A tryptophan on one of the target's helices lies at the heart of the binding site, among aromatic and aliphatic neighbours that form a largely nonpolar surface. The target is an ArsR-family transcriptional regulator from Actinomycetes, and its partner is a helical minibinder of 77 residues. All structures and mutation effects described here are inferred from computer prediction, not measured.

Target sequence: MATYQSGDVWGALADGTRRAIVERLAHGPSAVGELARDLPVSRPAVSQHLKVLKSAGLVRDRAAGTRRVYQLDPTGLQALRADLDRFWAQALTGYAQKIDEAKGES

Starting binder sequence: SLTKAERVARILKEEFPEIPSSTLLSIAEFMEGAEGVDVDDFIDAFEGDASDEERRRALLKLQRDFNRKIERIINGQ

That tryptophan, Trp88, initially meets binder Met31 on helix 2 and Leu59, Leu62 and Gln63 on helix 4. Each variant mutates the template, meaning the best binder design so far.

## Variant 1: I19E and K69N

I19E with K69N scores level with the starting design, which remains the template. Loop residue Ile19 rests on target Phe87, whereas glutamate only grazes target Ser6. On helix 4, Asn69 gives up the lysine's salt bridge to target Glu23. Neither original contact appears essential here.

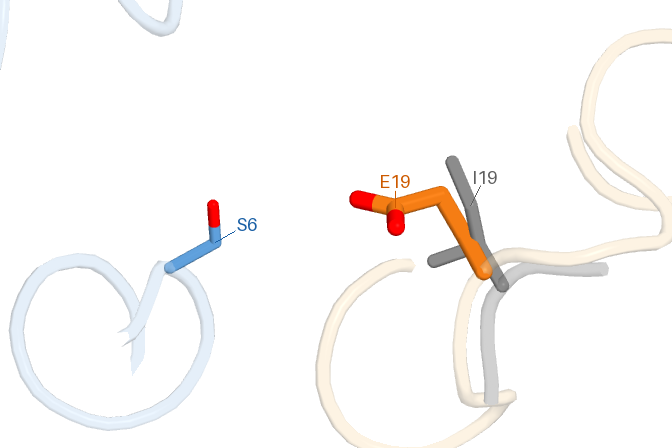
I19E near target Ser6, with the old binder overlaid on the new pose, the old side chain gray, the new one orange and target residues blue. These views use one predicted model apiece and draw its polar contacts as dashes; some don't hold up in repeat predictions, and the text doesn't count them.

## Variant 2: F30V

F30V is predicted to bind better and becomes the template. On helix 2, phenylalanine contacts target Leu13 and Arg19, while valine keeps only Leu13. Binder Asn75 gains a hydrogen bond to target Arg81, and the bridge from binder Lys69 to target Glu23 disappears. A smaller nonpolar side chain may fit more comfortably beside the arginine.

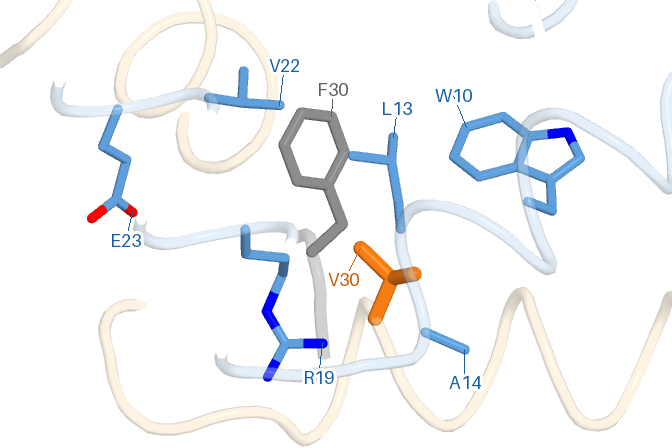
F30V among target Trp10, Leu13, Ala14 and Arg19.

## Variant 3: I27M and F46I

The calculation disfavors I27M with F46I, and the pair is dropped. Met27 on helix 2 preserves the contacts with target Trp10 and Phe87, but Ile46 on helix 3 loses the phenylalanine's contact with target Tyr95. Binder Asn75 also loses its hydrogen bond. The missing aromatic contact is a plausible cause, although neither mutation is tested alone.

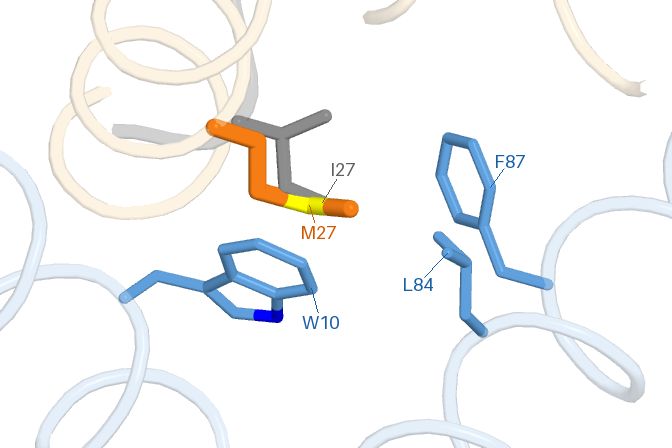
I27M beside target Trp10, Leu84 and Phe87.

## Variant 4: I73W

I73W leaves predicted binding about the same and is not retained. Ile73 on helix 4 touches target Arg19, Val22 and Glu23; tryptophan exchanges Arg19 for Leu77 and adds a hydrogen bond to Glu23. Nearby contacts, notably around target Arg81, are both gained and lost, which may cancel any benefit.

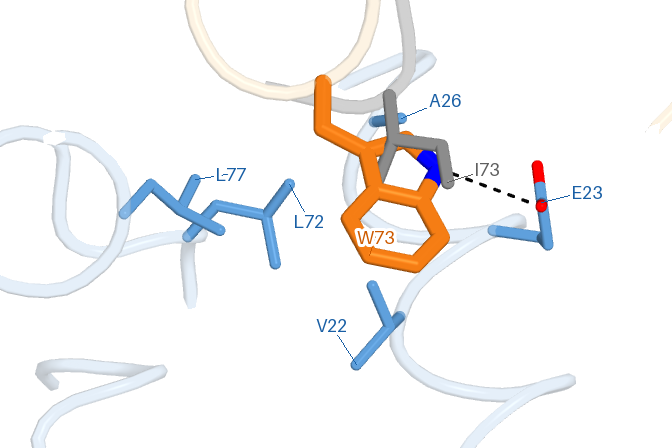
I73W near target Val22, Glu23 and Leu77, with the old binder overlaid on the new pose.

## Variant 5: D52Q

D52Q is neither favored nor disfavored by the calculation, so the template stands. Asp52 on helix 4 lies against target Tyr95, and glutamine forms a hydrogen bond to that residue instead. The loss of the bond between binder Asn75 and target Arg81 may offset it.

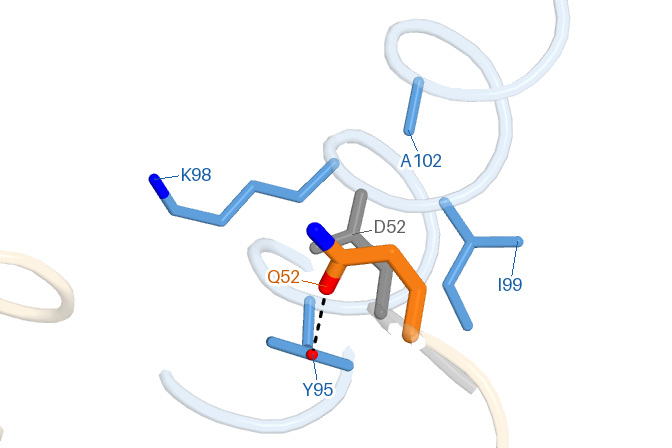
D52Q with target Tyr95, Lys98 and Ile99.

## Variant 6: Q63K

Q63K scores on a par with the template and is set aside. Like glutamine, lysine at this helix 4 position lies against target Trp88, and it also reaches target Leu92, presumably through its hydrocarbon stem. The added reach brings no evident advantage.

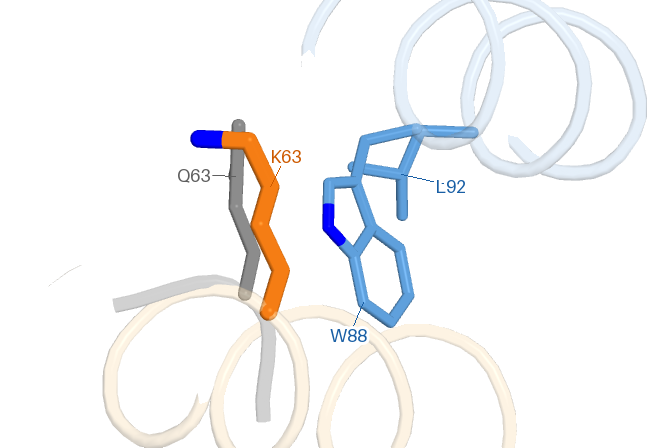
Q63K beside target Trp88 and Leu92.

## Variant 7: F66A

F66A is predicted to diminish binding sharply and is discarded. From helix 4, Phe66 spans target Trp10, Leu84 and Trp88, whereas alanine scarcely reaches Leu84. Binder Asn67 and Ile70 also lose contact with that leucine. Removing the ring probably leaves a hollow in the nonpolar core that new contacts elsewhere cannot make up for.

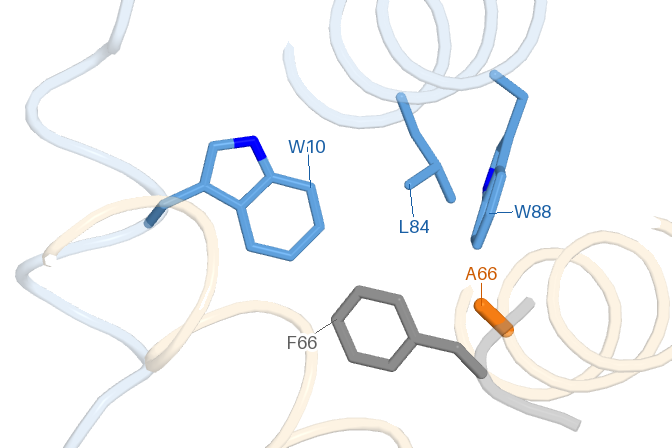
F66A among target Trp10, Leu84 and Trp88.

## Variant 8: Q63M

Q63M scores below the template, so glutamine stays. Methionine keeps target Trp88 and adds Leu92, just as lysine does without penalty, so these contacts do not explain the result. The cost may arise farther away, where binder Phe46 loses target Tyr95 and binder Glu53 loses target Ile99 and Lys103.

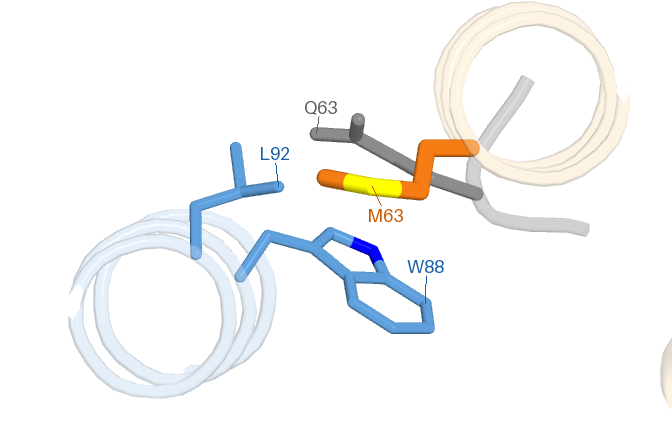
Q63M beside target Trp88 and Leu92.

## Variant 9: E14L and K69Y

Together, E14L and K69Y are predicted to boost binding greatly, and both enter the template. Binder Lys69 sits near the like charge of target Arg19; tyrosine removes that charge, lies against target Glu23 and hydrogen-bonds to it. Binder Asp52 also gains a backbone hydrogen bond with target Tyr95. Position 14 on helix 1 has no lasting target contact as either residue. The contacts point toward Tyr69, but leucine could help indirectly, perhaps by stabilizing its helix, and the two effects are not separated.

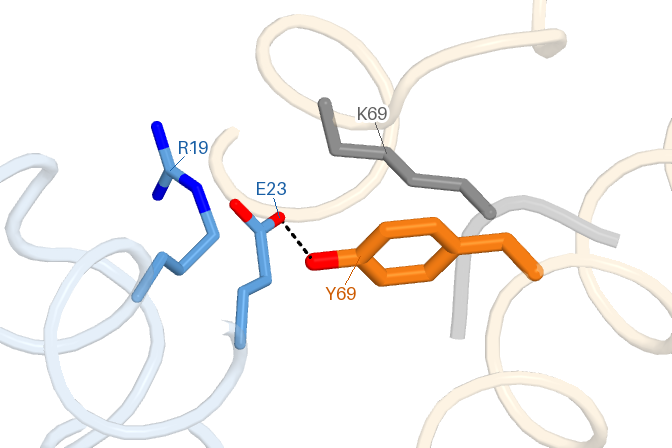
K69Y with target Arg19 and Glu23.

## Variant 10: E71D

With E71D, predicted binding is essentially unchanged, and the template keeps glutamate. On helix 4, Glu71 both lies along target Arg81 and forms a salt bridge with it. The shorter aspartate keeps only the bridge, suggesting that the extra length matters little.

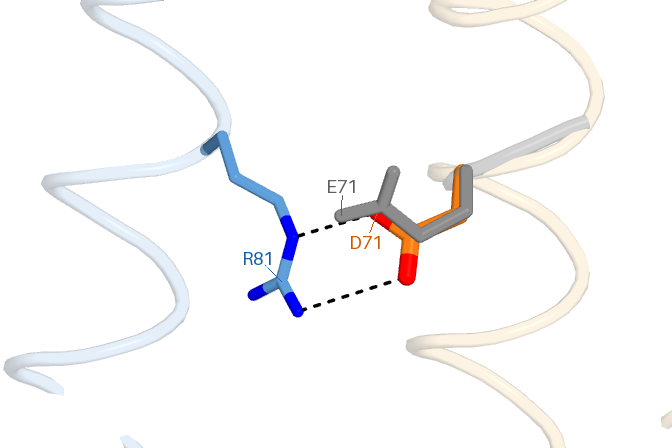
E71D next to target Arg81.

## Variant 11: V30Y

V30Y is strongly disfavored by the calculation and goes no further. Tyrosine retains the valine's contacts with target Trp10 and Leu13 and extends to Arg19. Meanwhile, binder Glu29 loses target Ala14 and binder Ile70 loses target Trp10. Both aromatic residues tried at position 30 score below valine, consistent with limited room.

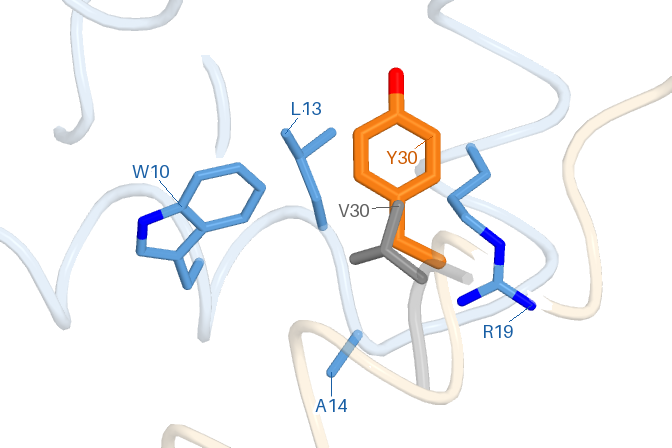
V30Y among target Trp10, Leu13, Ala14 and Arg19.

## Variant 12: I27H and N67Q

The variant carrying I27H and N67Q is predicted to bind worse and is not kept. His27 preserves contact with target Trp10 and Phe87 and adds a hydrogen bond to Trp10. On helix 4, Gln67 touches target Leu84 but lacks the asparagine's hydrogen bond to target Trp88, which also loses binder Phe66. Either a polar ring in a nonpolar patch or the disturbance at Trp88 could be responsible.

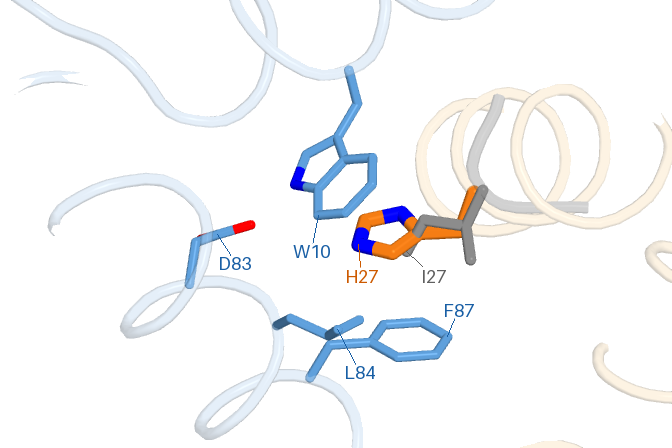
I27H with target Trp10, Asp83, Leu84 and Phe87.

## Variant 13: D52M and Q63T

D52M with Q63T scores below the template, which is left unchanged. Met52 replaces the aspartate's hydrogen bonds to target Tyr95 with nonpolar contacts to Tyr95 and Ile99. Thr63 still touches target Trp88, though other contacts around that ring rearrange. Lost hydrogen bonding may contribute, as may threonine's weaker preference for helices.

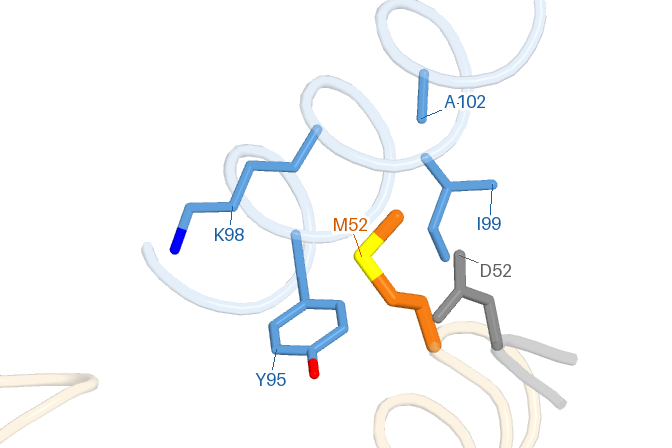
D52M with target Tyr95, Lys98 and Ile99.

## Variant 14: E15L

The calculation is indifferent to E15L, and glutamate remains. On helix 1, Glu15 forms a salt bridge with target Lys98, while leucine leans on target Tyr95 instead. The two interactions appear to be of similar value.

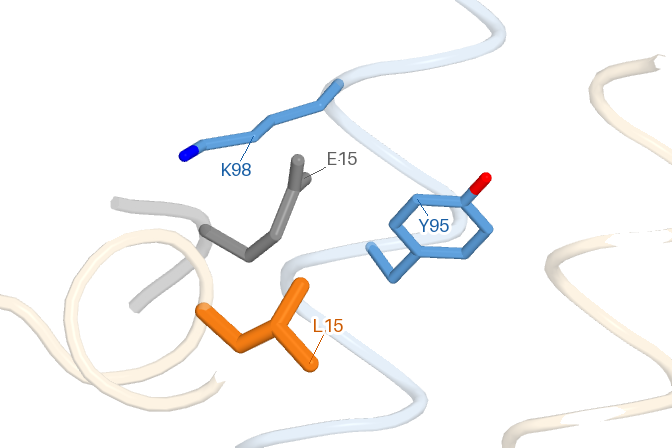
E15L near target Tyr95 and Lys98.

## Variant 15: E18D and E71D

E18D with E71D scores about even with the template, and neither is adopted. Loop residue Glu18 only brushes target Gln90, and aspartate there makes no consistent contact. Asp71 again holds the salt bridge to target Arg81, so shortening these acids seems to sacrifice little.

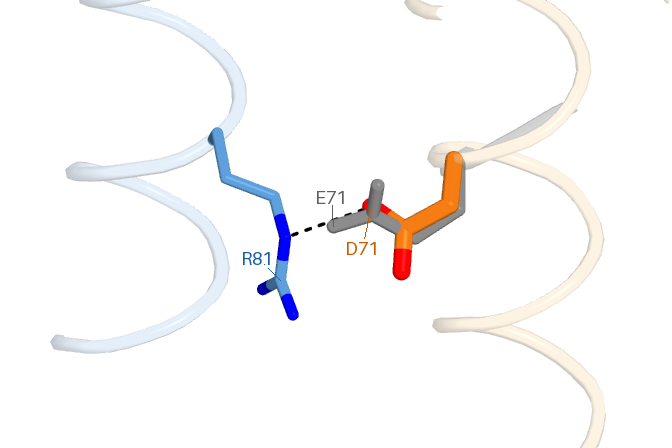
E71D next to target Arg81.

## Variant 16: E29Q

E29Q is predicted to bind about as well as the template and is not carried forward. Both side chains rest against target Ala14 from helix 2, suggesting that this contact does not depend on charge.

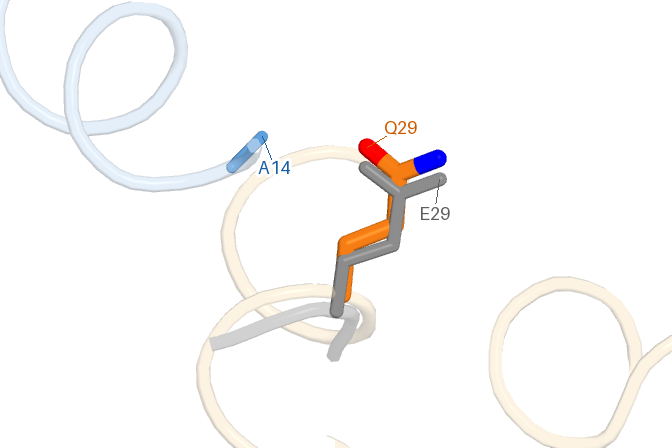
E29Q beside target Ala14.

## Variant 17: F16A

F16A is favored by the calculation and joins the template. Loop residue Phe16 contacts target Ala91, whereas alanine touches both Gln90 and Ala91. Binder Leu24 gains contact with target Phe87, and binder Asn67 with target Leu84. Removing the ring may let the binder settle closer to this target helix.

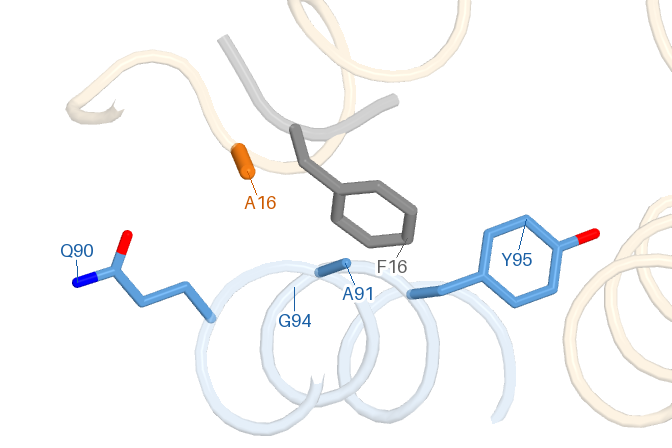
F16A with target Gln90, Ala91, Gly94 and Tyr95.

## What the predictions favor

The best design is variant 17, which combines E14L, F16A, F30V and K69Y. It is predicted to bind far better than the starting design, and its interface is modelled with confidence.

Final binder sequence: SLTKAERVARILKLEAPEIPSSTLLSIAEVMEGAEGVDVDDFIDAFEGDASDEERRRALLKLQRDFNRYIERIINGQ

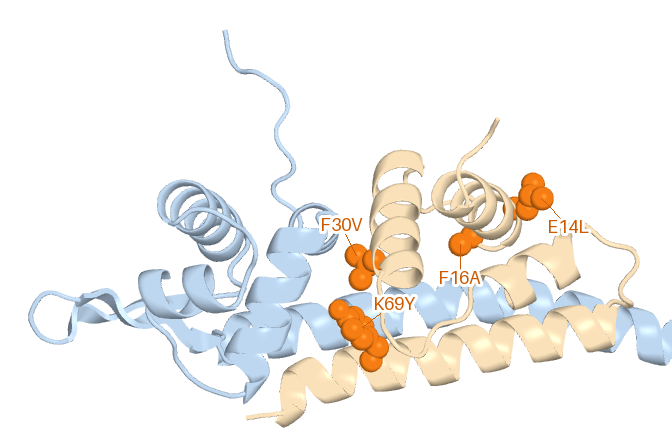
The whole final complex, with the target pale blue, the binder pale orange and side chains that differ from the start as orange spheres.

The predictions favor a nonpolar core built around binder helix 4. Its clearest requirement is a large side chain such as Phe66, spanning target Trp10, Leu84 and Trp88. Binder Ile27, Met31, Leu59, Leu62 and Ile70 extend this core. Keeping Ile27, the Phe46 ring against target Tyr95, and the hydrogen bonds of binder Asp52 and Asn67 is also favored, though that evidence comes from paired mutations.

Beside the core, smaller side chains are preferred: alanine at binder position 16 and valine at 30. Tyrosine at 69, facing target Glu23, is favored in combination with leucine at 14. Either acid at binder position 71 pairs with target Arg81, position 63 accepts glutamine or lysine, and positions 15, 29 and 73 tolerate the substitutions tried.

The predictions argue most strongly against trimming binder Phe66 to alanine or placing tyrosine at 30. They also disfavor phenylalanine at 16 or 30 and methionine at 63, so nonpolar bulk appears useful only where the target has room for it.